Side-chain choices in a nanobody against initiation factor IF-2

The target is translation initiation factor IF-2 from Cyanophyceae, possibly a single domain of it: MTESDNQVPELIMVEGVIKRSQIGVGTWTLVGMGRTMEIFRAKPQEILQEGLRVRVTGRIRTDVMTAAMVGPVFEIESFQILK

Our starting binder is a 126-residue nanobody: QVQLQESGGGLVAAGGSLRLSCAASGNTFSINRMGWYRQAPGKERELVASINLSGRTDYADSVKGRFTISRDNAKNTVYLAMASLKPEDTAVYYCAARTVPSYSSSGRYSPTRDYWGQGTQVTVSS

A model of the two together, with the target as the first chain:
Amino acid sequence: MTESDNQVPELIMVEGVIKRSQIGVGTWTLVGMGRTMEIFRAKPQEILQEGLRVRVTGRIRTDVMTAAMVGPVFEIESFQILK
Amino acid sequence: QVQLQESGGGLVAAGGSLRLSCAASGNTFSINRMGWYRQAPGKERELVASINLSGRTDYADSVKGRFTISRDNAKNTVYLAMASLKPEDTAVYYCAARTVPSYSSSGRYSPTRDYWGQGTQVTVSS
Repeated sequence: MTESDNQVPELIMVEGVIKRSQIGVGTWTLVGMGRTMEIFRAKPQEILQEGLRVRVTGRIRTDVMTAAMVGPVFEIESFQILK
Repeated sequence: QVQLQESGGGLVAAGGSLRLSCAASGNTFSINRMGWYRQAPGKERELVASINLSGRTDYADSVKGRFTISRDNAKNTVYLAMASLKPEDTAVYYCAARTVPSYSSSGRYSPTRDYWGQGTQVTVSS
């Protein structure tokens, strides 16, 4: 494995629940890791459901600021819906 | 937690071709990088080829242009197409997978882990 991965946010997997924040016009969030994270950029339509349980692989973006400011920003690369 | 099953090894004449397969099972969602390593008698294990979820590949210089790694993410299977085989390619080939750190719904953390197959012998006769 190469050290080049240290220059981008580490790819992680998070099991959590999709929630819609009431801040602003409503923001989709991932509740996992004991915290609420804003889902950033690609928001797959399949997961835009309040209460949906998911596994997501992606990156926590500390270099991104959004208007909603609900918490850390999570950029999803892949997902799996859980039952 | 992850099991890797290799197939496709065997005896082949120099100049020939083989295709190795490695299927991952178990907790496969967290796998990011898969690849092939090889170890010849008396030598250290070396990377042959690897591929991540996005399709980025790395190859050892000794196999560039002759070997191609590919991946079917839906089947959690990685393939190594080996062409123009040489006696020097004779080795046990090991499938490997590397996971990303993960957090369960209860917050339980699992670190990056490496998983290895049992290996499959490739023998290239002159």

The site lies mostly on the target's strands, where hydrophobic Ile12 and Met13 mix with polar and charged residues such as Glu15, Arg55, Thr57 and Glu77. Target loops add Glu10, Leu11 and Met33. Numbering runs sequentially along each chain, not by an antibody scheme. Every structure and verdict here is computed, and none is measured in a laboratory.

We begin with binder Gly35 in CDR1, whose contacts are unknown because the starting design cannot be placed reliably on the target. How does Gly35 to Arg compare with the start?

Prediction: Binding is likely much improved, and this becomes the running best. Arg35 makes no consistent target contact, so contacts do not explain the gain. Perhaps replacing flexible glycine steadies the nanobody itself.

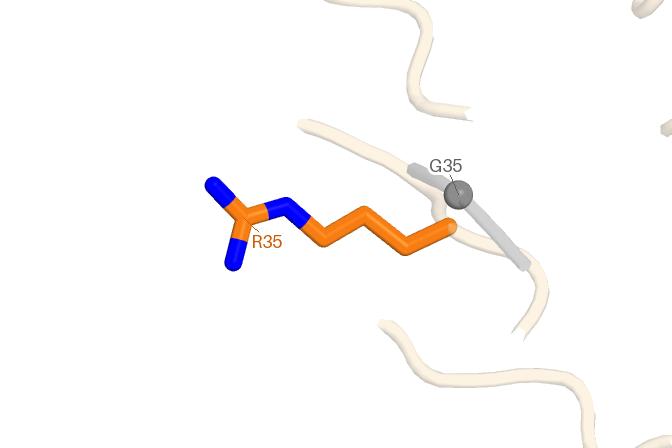
Gly35 to Arg, with no target residue near enough to draw; close-ups show old side chains gray, new ones orange and target residues blue. Dashes in these pictures mark polar contacts in a single prediction; only those that persist from model to model count as bonds in the text.

Binder Ser104, in CDR3, only grazes target Glu15. Does Ser104 to Asp make a better binder?

Prediction: No, the two are expected to be on par, so serine stays. Aspartate also just grazes Glu15, apparently adding nothing useful.

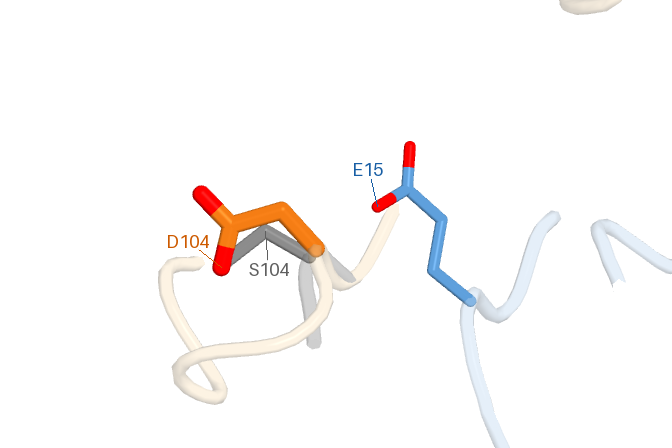
Ser104 to Asp, with target Glu15.

Nearby in CDR3, Ser102 rests against target Met13. In what direction, if any, does Ser102 to Lys move binding?

Prediction: Sharply downward, and we keep serine. The model no longer settles on a placement for the binder, leaving no contacts from which to read a cause.

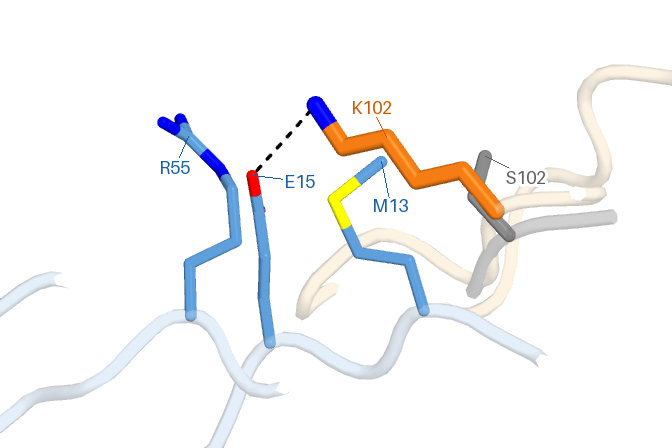
Ser102 to Lys, with target Met13, Glu15 and Arg55.

Return to binder Ser104 and its faint contact with target Glu15. Does Ser104 to Tyr improve binding?

Prediction: Yes, by a large computed margin, and the change joins the running best. Tyrosine lies against target Met13. Its broad ring probably reaches a hydrophobic surface that serine and aspartate are too short and polar to cover.

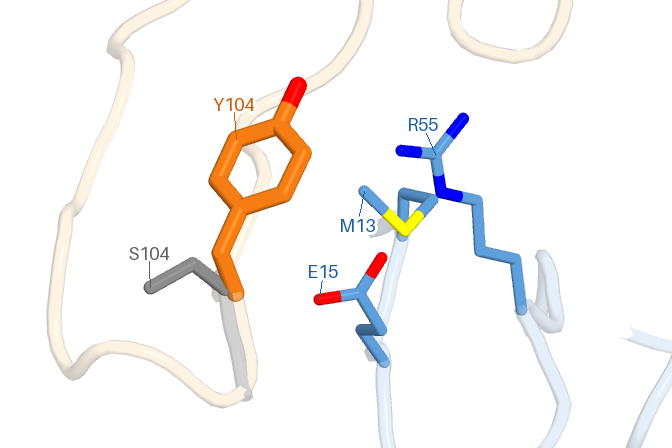
Ser104 to Tyr, with target Met13, Glu15 and Arg55.

Its CDR3 neighbor Tyr103 nestles against target Ile12 and Met33, and forms backbone-to-backbone hydrogen bonds with Met13 and Glu15. What happens with Tyr103 to Asn?

Prediction: Binding probably deteriorates severely, so tyrosine stays. No reliable bound arrangement emerges. Asparagine offers the same backbone groups, which suggests that they need support from a large hydrophobic side chain.

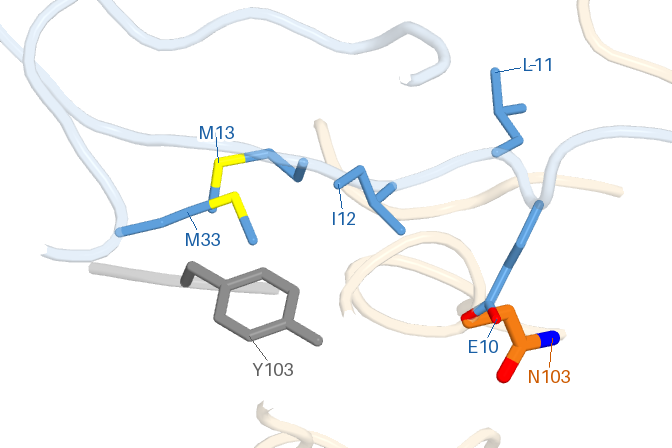
Tyr103 to Asn, laid onto the earlier design's pose, with target Glu10, Leu11, Ile12, Met13 and Met33.

In CDR2, binder Leu53 just brushes target Leu11 and Thr57. How does Leu53 to Arg compare with the running best?

Prediction: Binding is likely improved, and we carry the change forward. Arg53 hydrogen-bonds to target Thr57 and Ser78, lies along Thr57 and Glu77, and forms a salt bridge with Glu77. A long, positive side chain seems to suit this patch of hydroxyls and carboxylate, where leucine can offer neither charge nor hydrogen bonds.

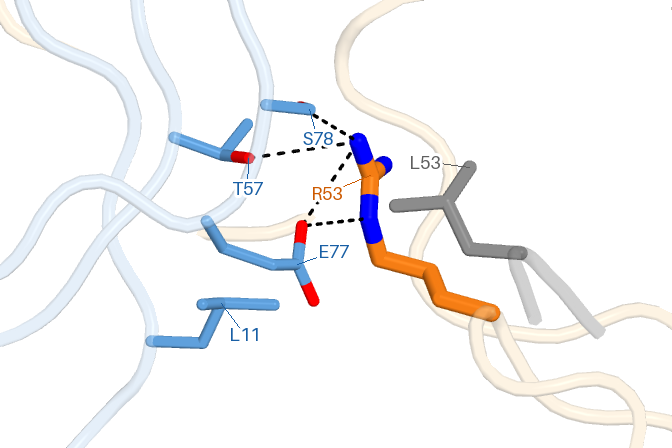
Leu53 to Arg, with target Leu11, Thr57, Glu77 and Ser78.

Binder Ser102 still sits against target Met13. Is the Ser102 to Arg design a better binder?

Prediction: No, they are modelled as on par, and serine remains. Arginine keeps the Met13 contact. Notice that length and positive charge alone cannot explain the lysine result, since arginine has both. The binder has also gained two changes since then, so the comparison is imperfect.

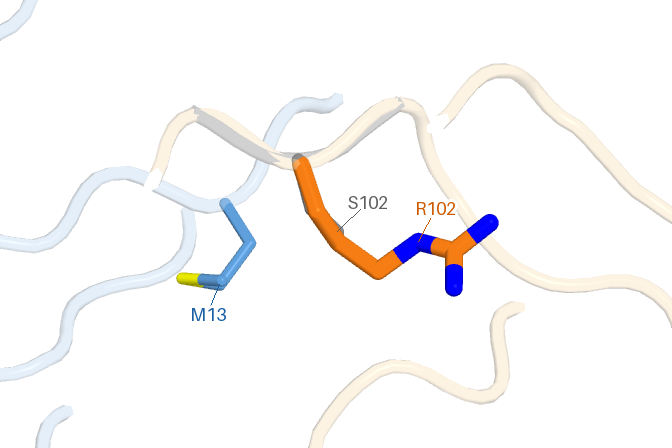
Ser102 to Arg, with target Met13.

Binder Asp58, in CDR2, has no lasting contact with the target. Which way, if any, does Asp58 to Thr move binding?

Prediction: It stays about where it is, and we keep aspartate. Threonine finds no regular partner either, so the charge here probably matters little.

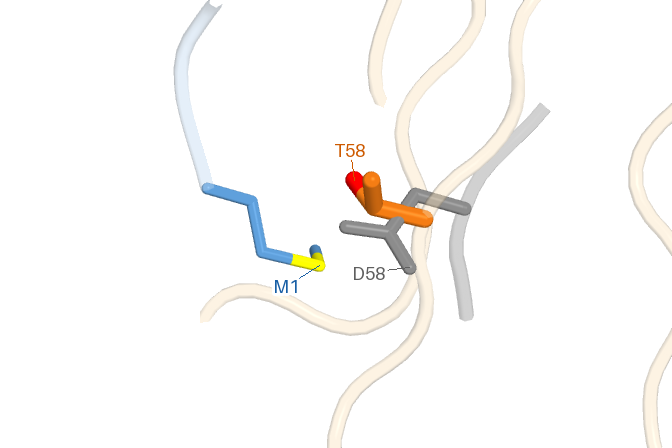
Asp58 to Thr, with target Met1.

Consider binder Tyr103 again, its ring against target Ile12 and Met33. Does Tyr103 to Phe, which removes the hydroxyl, improve binding?

Prediction: No, it is roughly neutral in the model, and tyrosine stays. Phenylalanine preserves both packing contacts and the backbone bonds to target Met13 and Glu15. We can infer that the ring matters more than its hydroxyl.

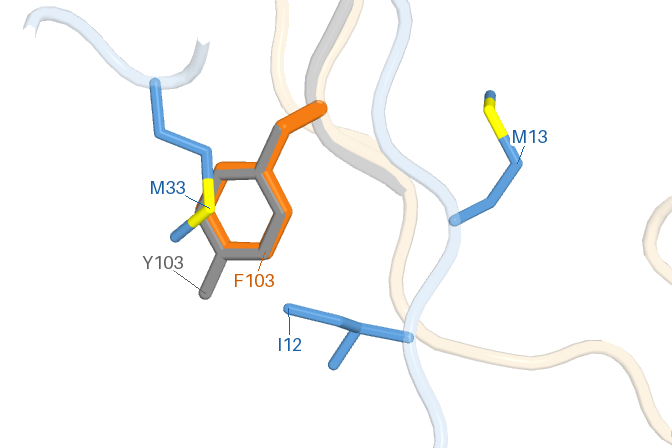
Tyr103 to Phe, with target Ile12, Met13 and Met33.

Binder Arg35 still has no steady partner on the target. What happens when Arg35 to Glu reverses its charge?

Prediction: Binding probably stays level, and we retain arginine. Glutamate makes no consistent contact either. The earlier gain at this position is therefore unlikely to come from positive charge.

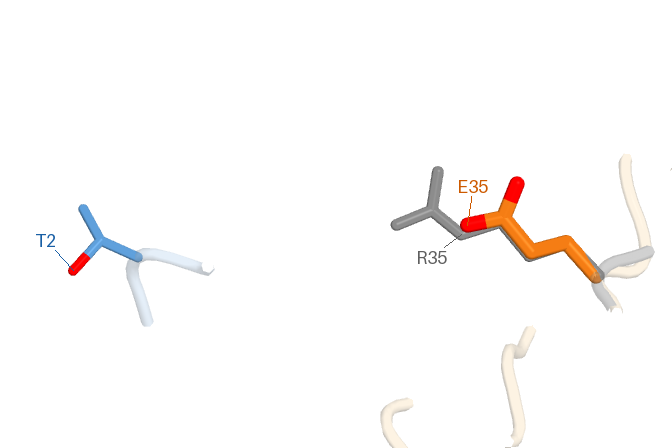
Arg35 to Glu, with target Thr2.

In the running best, binder Tyr104 lies against both Met13 and Glu15 of the target. What should we expect from Tyr104 to Ser?

Prediction: Binding is likely much impaired, so tyrosine stays. Serine loses the Met13 contact and only skims target Glu15 and Met33. This reversal suggests that the ring still matters with binder Arg53 in place.

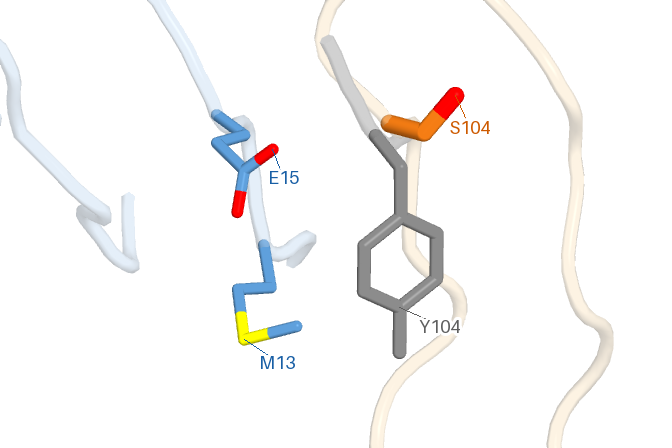
Tyr104 to Ser, with target Met13 and Glu15.

In CDR1, binder Asn32 lightly touches target Leu11. Does Asn32 to Ser give a better binder?

Prediction: No, they are expected to be on par, and asparagine remains. The shorter serine has no lasting target contact, so that light touch seems to be worth little.

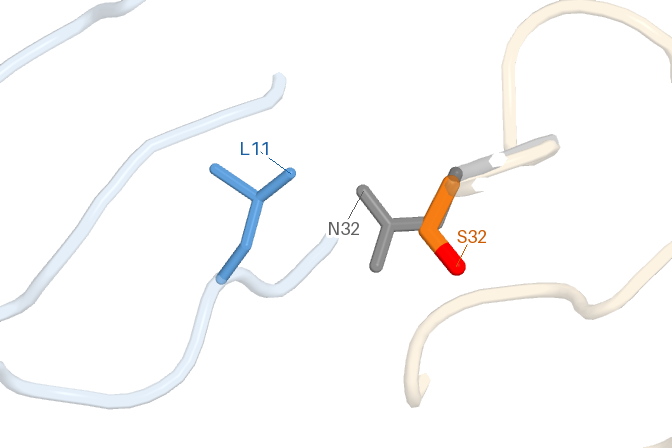
Asn32 to Ser, with target Leu11.

Take binder Tyr104 once more, resting on target Met13 and Glu15. In what direction, if any, does Tyr104 to Val move binding?

Prediction: Downward, and we keep tyrosine. Valine holds on to Glu15 but loses Met13, while binder Leu47 and Asp58 pick up contacts with target Met1. Hydrophobic character alone appears insufficient without the reach to cover Met13.

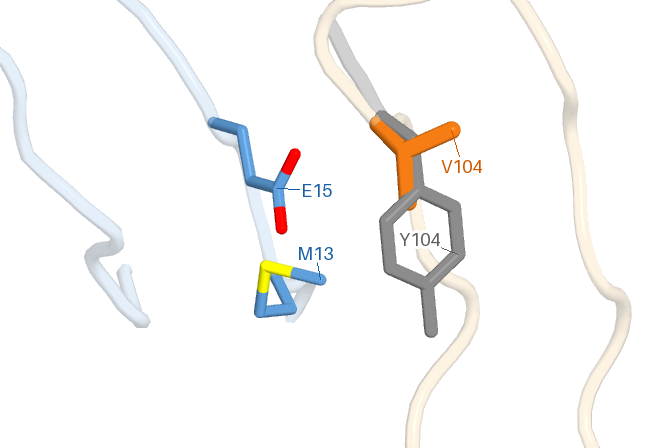
Tyr104 to Val, with target Met13 and Glu15.

Next door, binder Tyr103 spans target Ile12 and Met33. Does Tyr103 to Ile improve binding?

Prediction: No, modelled binding gets worse, and tyrosine stays. Isoleucine retains the backbone bonds and the Met33 contact but loses Ile12, while binder Arg53 gains a contact with target Leu11. A compact, branched side chain probably cannot span this patch as a ring does.

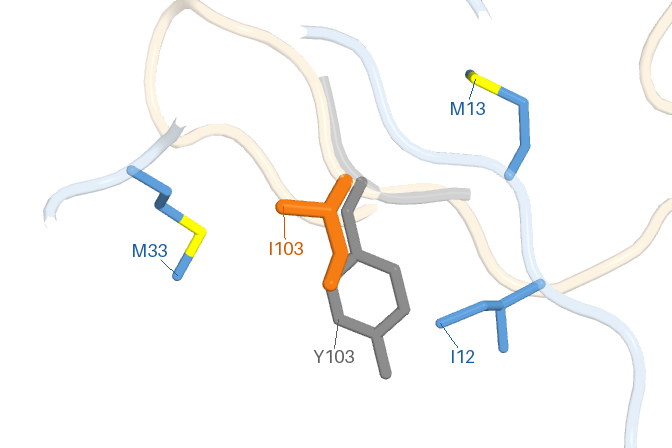
Tyr103 to Ile, with target Ile12, Met13 and Met33.

Back in CDR1, binder Arg35 remains without a regular target contact. What happens with Arg35 to Ile?

Prediction: Binding probably holds level, and arginine stays. Isoleucine likewise has no steady partner. Positive, negative and hydrophobic side chains all fare alike here, consistent with a benefit from simply replacing glycine.

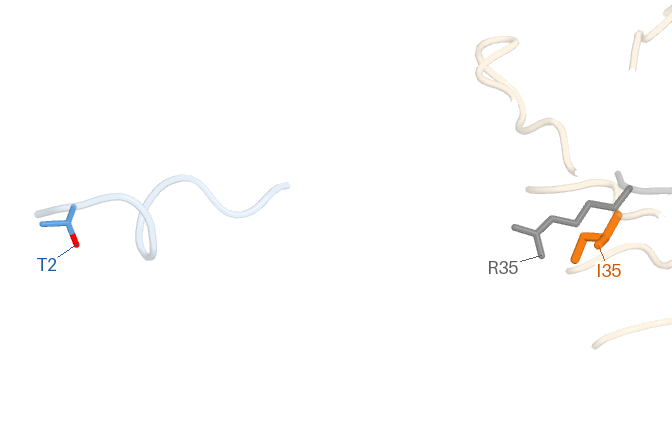
Arg35 to Ile, with target Thr2.

Binder Phe29, also in CDR1, is packed among target Met13, Arg55, Val56, Thr57, Ser78, Phe79 and Gln80. How does Phe29 to Trp compare with the running best?

Prediction: Binding is likely impaired, so phenylalanine stays. Of those partners, tryptophan keeps only Met13 and Arg55. Binder Arg53 loses its hydrogen bond to target Ser78, although binder Tyr103 gains contact with target Val14. The larger ring probably fits poorly and shifts the surrounding interface.

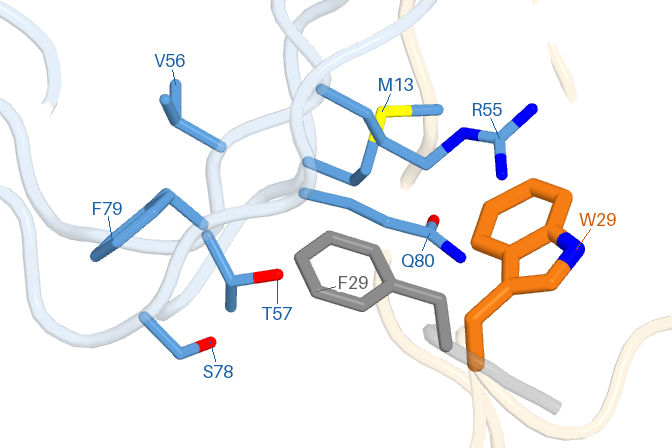
Phe29 to Trp, with target Met13, Arg55, Val56, Thr57, Ser78, Phe79 and Gln80.

The best design overall carries Gly35 to Arg, Leu53 to Arg and Ser104 to Tyr. It is predicted to bind far better than the start, with a confidently modelled interface.

Its sequence is: QVQLQESGGGLVAAGGSLRLSCAASGNTFSINRMRWYRQAPGKERELVASINRSGRTDYADSVKGRFTISRDNAKNTVYLAMASLKPEDTAVYYCAARTVPSYYSSGRYSPTRDYWGQGTQVTVSS

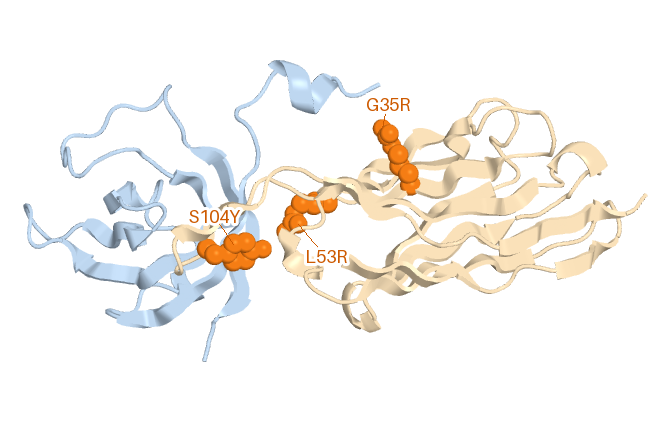
The final complex, with the target pale blue, the binder pale orange and side chains that differ from the start as orange spheres.

So what does this target want from a binder? The predictions favor a CDR3 that bonds backbone to backbone with the target strand at Met13 and Glu15, with aromatic rings at binder positions 103 and 104. Tyrosine or phenylalanine at 103 covers target Ile12 and Met33, while tyrosine at 104 covers Met13 and Glu15. They also favor phenylalanine at binder position 29, fitted against the target's strands, and arginine at 53, facing target Thr57, Glu77 and Ser78. Binder Val100 and Pro101 add packing, Ser105 hydrogen-bonds to target Glu15, and binder Arg56 forms a salt bridge with target Glu3, though no change probes these.

Binder position 35 appears to need a side chain, with varied kinds accepted, while the changes tried at 32 and 58 make little difference. At 102, serine and arginine fare alike, and lysine remains an unexplained risk. The predictions argue against glycine at 35, tryptophan at 29, and smaller, nonaromatic side chains at 103 or 104.